# Varying a minibinder against dTDP-4-dehydrorhamnose 3,5-epimerase

Our target was dTDP-4-dehydrorhamnose 3,5-epimerase: MGKVISKKIAVNGVLLTPLKIITVKGGNVLHGMKSTDPGYEGFGETYFSVVEPNAIKAWKRHHQMTLNLIVPIGAIRFVIYDGRQSSSSYQEFSEVTLSTDYYFRLTVPPMIWMGFQGVSKTNSMLLNVADIAHTSEEADRQERNEIKYDWELGK

Our starting design was a 63-residue minibinder: MRLTKDEALAEFEKMEKEDPEKFKRDFNPEYYKRILEALDEWPNSVVLLDEVKGNYNVTIPLK

In silico complex, binder last:
Amino acid sequence: MGKVISKKIAVNGVLLTPLKIITVKGGNVLHGMKSTDPGYEGFGETYFSVVEPNAIKAWKRHHQMTLNLIVPIGAIRFVIYDGRQSSSSYQEFSEVTLSTDYYFRLTVPPMIWMGFQGVSKTNSMLLNVADIAHTSEEADRQERNEIKYDWELGK
Amino acid sequence: MRLTKDEALAEFEKMEKEDPEKFKRDFNPEYYKRILEALDEWPNSVVLLDEVKGNYNVTIPLK
């Protein structure tokens, strides 16, 4: 099998928002999110997650949370899978790698499966600015192999 | 505004022509480069170009 993708067949409802990095003496300012930005649905919680090189964390689906994801350190490959049976992108994958060289906020609406992988030689870091706080019954999980995806392809 | 890739590129050129100083403020070279890279990577996606309080916002609902 050759290369898989064109692959940029998008999961419906996902937003990709370019973010500014402002050059300033003493250290650059990396923009994150404003309450007026597309993808903002209110504020519930925010957290950072560290991802080691090549580490894969998959798969999680939120029932109500809108994820707003930013990668200020390293590089993280996000993979999004649409299991929504009524969606025009049902069973499609979207993949985007975020970093300071491709500095965007990725907005993932509810009911979409997500996984991600560190693709930097060193630790990477994501920031999630979520519209609700986590609760124990709000998310579903599936094992990595229950949604088939070739994590080595497209690195 | 909800634009195709080609319509968005035309709009950016128009904005730069009509008000180059505002364009440079709203679309600094690194930021503009990232937008162009995203349009190349997601050529079938629409571009949401909106003005909020005198500042343009770009969002790409993937498609």
């Amino acid at each position: 099998m050759g290369k898989v993708i064109s692959k940029k067949i998008a999961v419906n409802g996902v937003l990709l928002t370019p973010l500014k990095i402002i050059t300033v003496k003493g250290g650059n300012v990396l923009h994150g999110m404003k309450s007026t930005d597309p993808g903002y649905e209110g504020f519930g919680e925010t957290y950072f997650s560290v991802v080691e090189p090549n580490a894969i964390k998959a798969w999680k689906r939120h029932h109500q949370m809108t994820l707003n994801l930013i990668v200020p350190i390293g590089a993280i490959r996000f993979v999004i899978y649409d299991g929504r049976q009524s969606s025009s992108s049902y069973q499609e994958f979207s993949e985007v790698t975020l970093s300071t060289d491709y500095y965007f906020r990725l907005t993932v609406p509810p009911m979409i499966w997500m996984g991600f992988q560190g693709v930097s030689k060193t630790n990477s870091m994501l920031l999630n600015v979520a519209d609700i706080a986590h609760t124990s019954e709000e998310a579903d999980r599936q094992e990595r192999n229950e949604i088939k995806y070739d994590w080595e392809l497209g690195k | 505004m909800r634009l195709t890739k080609d319509e968005a590129l035309a709009e950016f050129e128009k904005m730069e022509k009509e008000d180059p100083e505002k364009f440079k403020r709203d679309f600094n070279p690194e930021y503009y480069k990232r937008i162009l890279e995203a349009l190349d990577e997601w050529p079938n996606s629409v571009v949401l170009l909106d003005e909020v309080k005198g500042n343009y916002n770009v969002t790409i609902p993937l498609k």

The site centred on the target strand from G13 to P18. The binder's third strand paired with it, backbone to backbone, while the binder's third helix lay across target P18, Y102 and F104. The target's K8 and K20 flanked this largely hydrophobic patch.

All structures and binding effects here were computed, not measured. In each trial, a script mutated the best design so far, which we'll call the parent.

## Trial 1: P61I

The P61I variant was predicted to bind far more strongly than the starting design. Both side chains rested against target L15 from the binder's third strand. Proline, however, suits strands poorly, whereas β-branched isoleucine favors them, so the pairing probably improved. Binder L48 now reached target P38, and binder K63 formed a backbone hydrogen bond with target A10, although binder R34 and E41 lost hydrogen bonds. This variant became the parent.

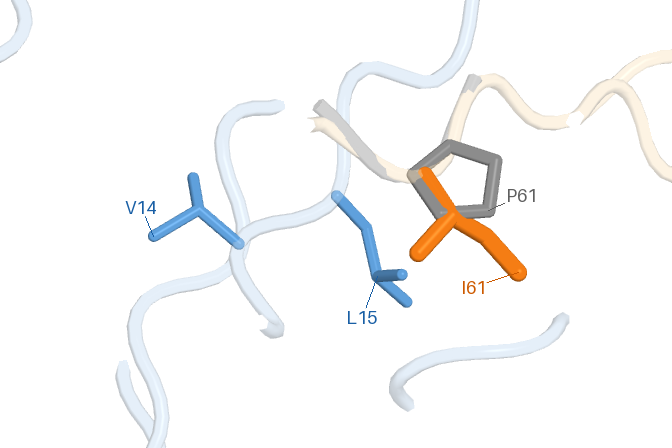
P61I beside target V14 and L15, with the old side chain gray, the new one orange and target residues blue. Throughout, dashed lines are the polar contacts of just the one model drawn; only those that persist from model to model count as bonds in the text.

## Trial 2: L62I

L62I, one step along the strand, disfavored predicted binding. Isoleucine kept leucine's contacts with target A10, V14 and L16. Binder K63 lost its backbone bond to target A10, but the contacts at position 62 itself offered no explanation. The parent stayed.

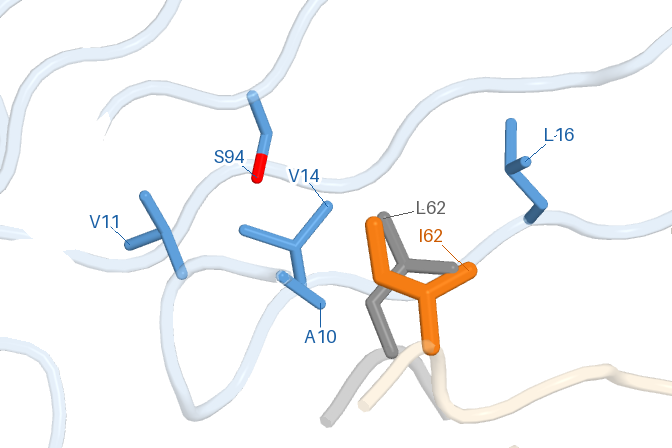
L62I among target A10, V14 and L16.

## Trial 3: Y31N, N44D, I61L and L62Y

With Y31N, N44D, I61L and L62Y, computed affinity fell far below the parent's. Binder Y31 had covered target P18, L19 and K20, binder N44 had bonded to the target's K8 backbone, and binder I61 and L62 had gripped the target strand. The variant could not be placed reliably, so we couldn't trace the loss to any contact.

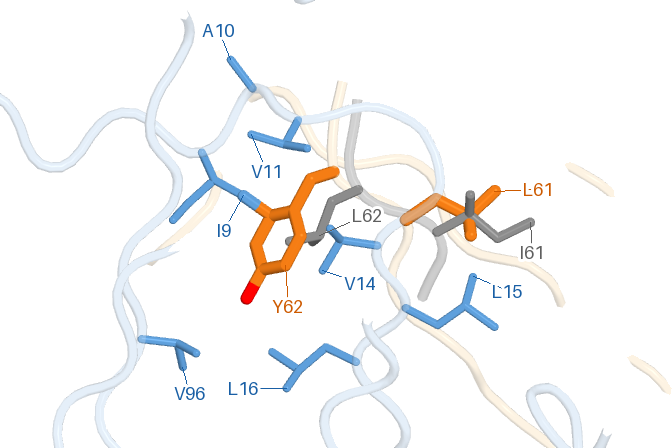
L62Y and I61L near target A10, V14, L15 and L16.

## Trial 4: Y31F

After Y31F, binding was expected to stay level with the parent. Phenylalanine in the binder's third helix covered target P18, L19 and K20 just as tyrosine had, suggesting that the hydroxyl added little. The parent kept tyrosine.

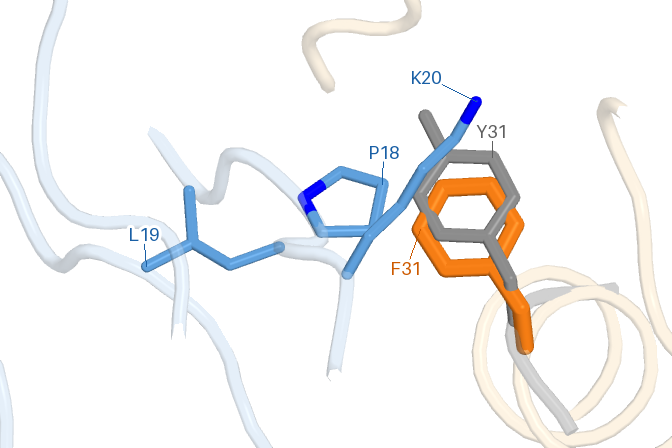
Y31F against target P18, L19 and K20.

## Trial 5: K53N and N55E

The K53N, N55E variant seemed, in the model, to bind about as strongly as the parent. Binder loop position 53 made no lasting contact either way. In the third strand, E55 gained a salt bridge to target K20, while binder K63 lost its bond to target A10. Perhaps those changes cancelled. The variant was set aside.

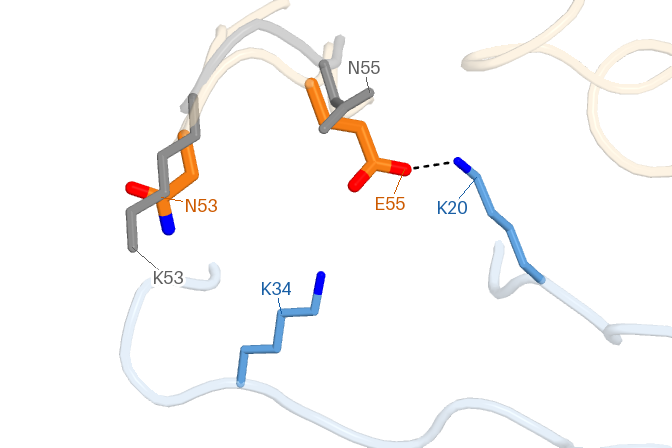
N55E and K53N with target K20 and K34.

## Trial 6: R25A, Y31N, V58F and I60E

Together, R25A, Y31N, V58F and I60E strongly disfavored predicted binding. Binder R25 had only grazed target K20, but binder Y31 and V58 had both met target P18, and binder I60 had lain against target L16. Polar replacements at 31 and 60 plausibly suited that surface poorly, though no dependable complex emerged to show it.

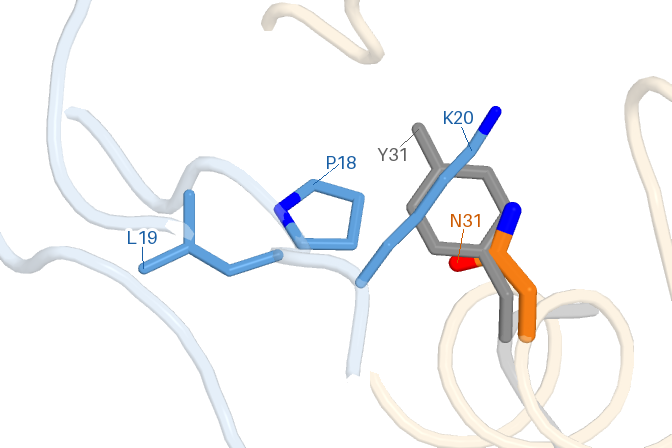
Y31N near target P18, L19 and K20, with the variant laid onto the parent's pose.

## Trial 7: N28P and N55E

With N28P and N55E, computed affinity rose above the parent's. Binder position 55 went from no lasting contact to salt bridges with target K20 and K34, and binder E41 paired with target K8. Binder position 28 only brushed target K20 before and after, though proline may have stiffened its loop. Since N55E had been neutral alongside K53N, we couldn't credit the glutamate alone. Both mutations were carried forward.

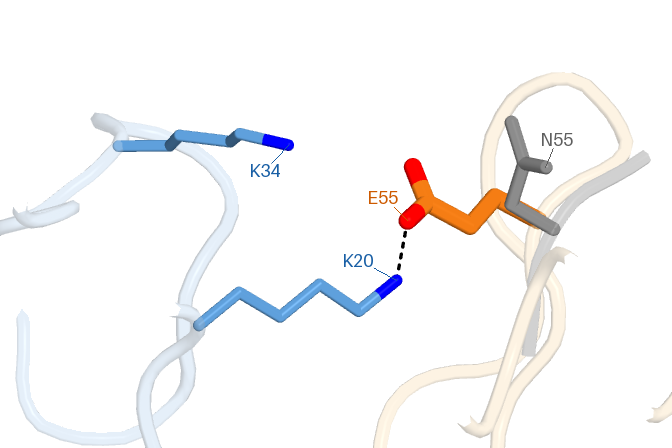
N55E beside target K20 and K34.

## Trial 8: Y31R, N44M, E55N and L62F

Once Y31R, N44M, E55N and L62F were introduced, binding was expected to drop sharply. The binder gave up the ring over target P18 and the charge facing target K20 and K34. Either loss could have hurt, but with the new binding geometry uncertain, the cause remained open.

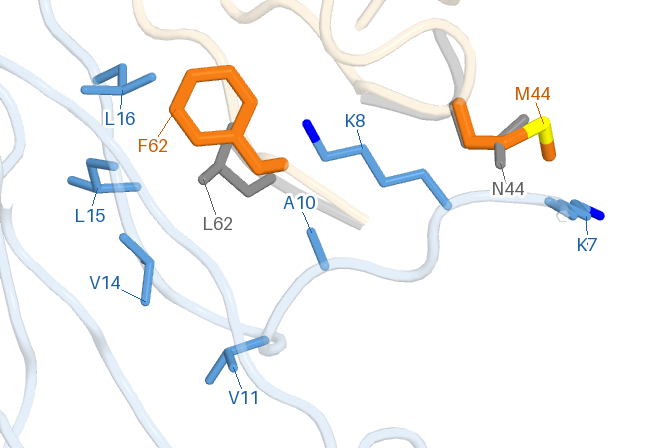
L62F and N44M near target K7, K8, V14 and L16, with the variant overlaid on the parent's pose.

## Trial 9: E16K and W42F

The E16K, W42F variant appeared to match the parent in predicted binding. Binder position 16, in the first helix, had no steady partner on the target. At loop position 42, the smaller ring kept target L16 and traded target K8 and V96 for A10. Binder E41 lost its salt bridge, while binder L62 gained a backbone bond to target G13. Neither mutation was kept.

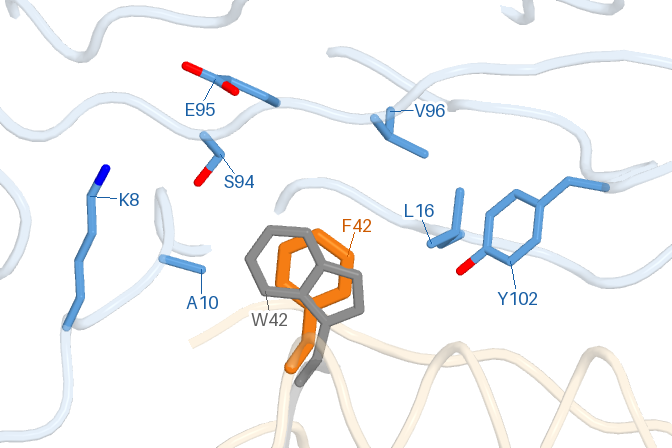
W42F among target K8, A10, L16 and V96.

## Trial 10: E37V, L48K, T59I and I60K

E37V, L48K, T59I and I60K weighed heavily against modelled binding. Binder I60 had met target L16 through both backbone and side chain, whereas lysine hardly reached it. Binder position 48 lost target P38, position 59 lost target L15, and position 37 stayed peripheral. Putting charges against hydrophobic residues probably loosened the strand pairing.

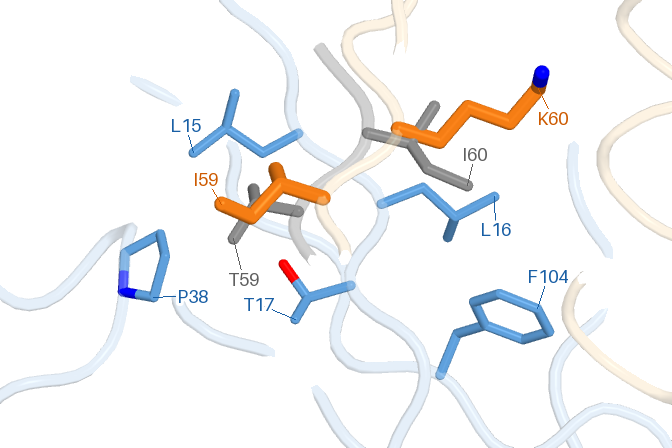
T59I and I60K near target L15, L16, T17 and P38.

## Trial 11: K5R, V46D, I60M and L62F

For K5R, V46D, I60M and L62F, predicted affinity increased over the parent. Binder F62 kept leucine's contacts, extended to target S94 and V96, and added a backbone bond with target G13. Binder M60 preserved the hold on target L16, while binder positions 5 and 46 made no lasting contact. Binder Y31 and T59 also gained hydrogen bonds, to the target's P18 backbone and T17 respectively. Fuller hydrophobic packing may have helped, but no mutation was tested alone. All four entered the parent.

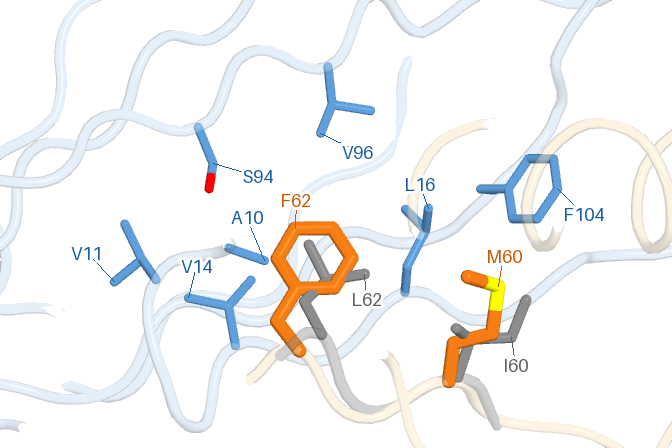
L62F and I60M among target V14, L16, S94 and V96.

## Trial 12: D26S, L48N, E55W and I61E

After D26S, L48N, E55W and I61E, binding was expected to fall steeply. Binder S26 kept its hydrogen bond with target K20, but W55 could not keep the salt bridge there. Binder N48 let go of target P38, binder V58 left target P18, and binder E61 set a charge against target L15. Several of these changes may have added up.

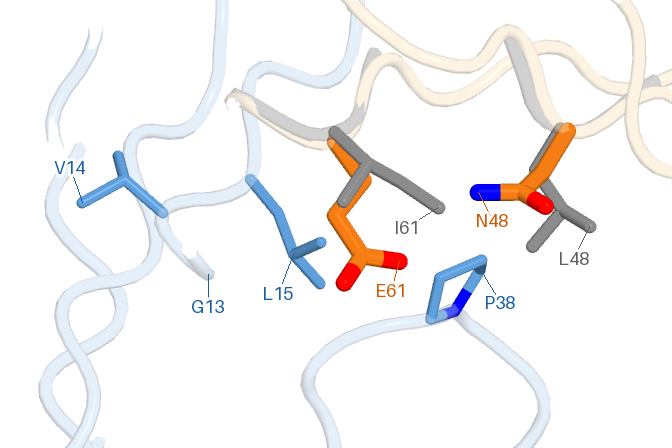
I61E and L48N with target G13, L15 and P38.

## Trial 13: K63M

The K63M variant was predicted to bind far less strongly than the parent. The binder's last residue lost its backbone bond with target A10 and merely skimmed target A10 and N12. Farther away, binder R34 lost target D101 and Y102, and new contacts from binder V52 and E55 evidently did not compensate. Recall that the A10 bond had vanished without net cost in trial 5, so its loss alone hardly explained this drop.

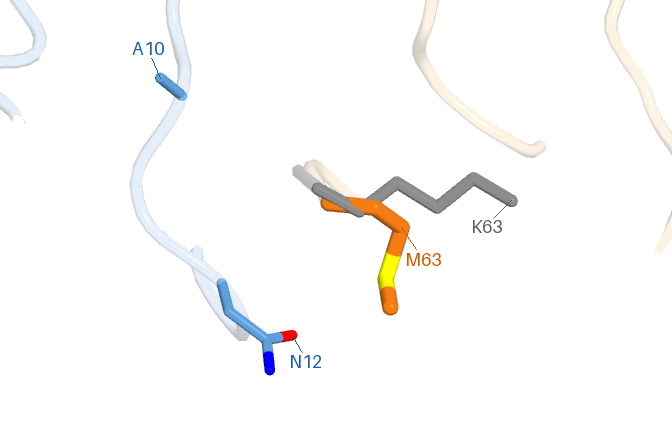
K63M beside target A10 and N12.

## Trial 14: D26P, R34E, E55I and F62V

D26P, R34E, E55I and F62V greatly disfavored computed binding. The binder shifted on the target. Its E34 lost target D101 and Y102, possibly repelled by the aspartate, and its I55 made no salt bridge. Of the target residues that phenylalanine's side chain had covered, the small V62 retained only L16.

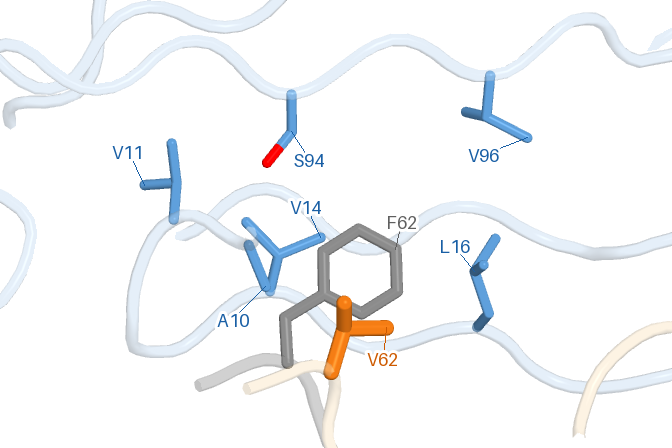
F62V among target A10, V14, L16, S94 and V96.

## Trial 15: W42F and F62L

With W42F and F62L, predicted affinity roughly matched the parent's. Binder F42 again settled on target A10 and L16, and binder E41 lost its salt bridge. Binder L62 gave up target L16, S94 and V96 but kept the backbone pairing. So phenylalanine's extra reach seemed dispensable, at least alongside W42F. The parent was unchanged.

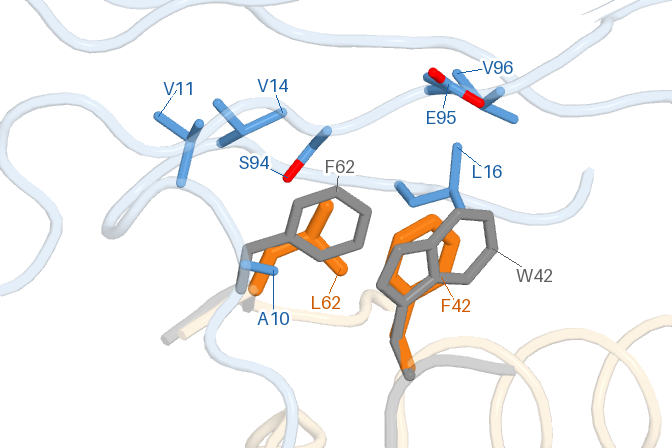
F62L and W42F near target A10, V14, L16 and V96.

## Trial 16: T59Y and K63W

Once T59Y and K63W were made, binding was expected to decrease greatly. Binder Y59 lost threonine's hydrogen bond to target T17 and its contact with target L15, and binder W63 lost the backbone bond to target A10. Binder R34 and L48 also left target D101 and P38, respectively. The bulky rings may have fitted poorly along the paired strands.

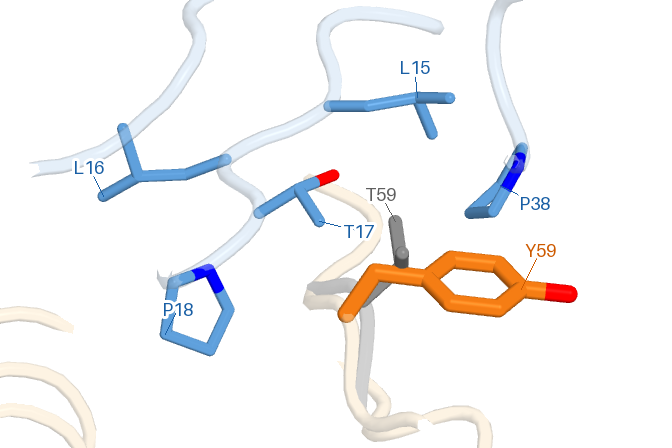
T59Y near target L15, T17 and P38.

## The best design and what the predictions favor

The best design came from trial 11 and carried K5R, N28P, V46D, N55E, I60M, P61I and L62F. It had a confidently modelled interface and was predicted to bind far better than the start.

Its sequence was: MRLTRDEALAEFEKMEKEDPEKFKRDFPPEYYKRILEALDEWPNSDVLLDEVKGEYNVTMIFK

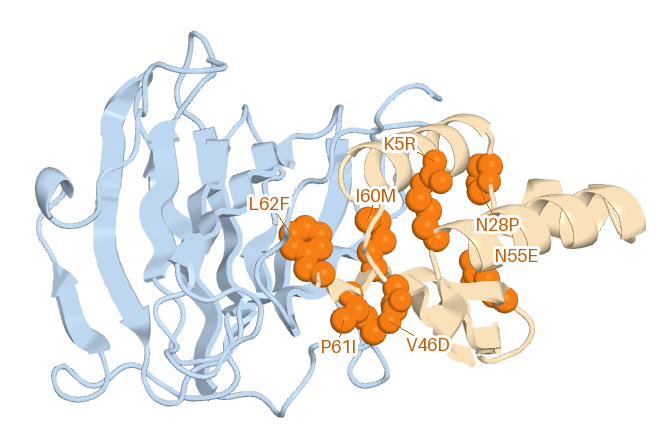
The whole final complex, with the target pale blue, the binder pale orange and side chains that differ from the start as orange spheres.

So what does this target want? The predictions favor a binder strand paired with target G13 to L16. The clearest evidence is for isoleucine over proline at binder position 61, against target L15. Around it, they favor threonine at 59, methionine or isoleucine at 60, phenylalanine or leucine at 62, and lysine at 63.

Elsewhere on the binder, they support an aromatic ring at 31 over target P18, and accept tryptophan or phenylalanine at 42. Leucine at 48, arginine at 34 and glutamate at 55, facing target P38, D101 and K20 respectively, also look useful, though only from combined mutations.

The predictions argue against isoleucine at binder position 62 and methionine at 63. More tentatively, they advise against bulky rings at 59 and 63, losing the ring at 31, and polar or charged side chains at 48, 60 and 61, where the target offers hydrophobic partners.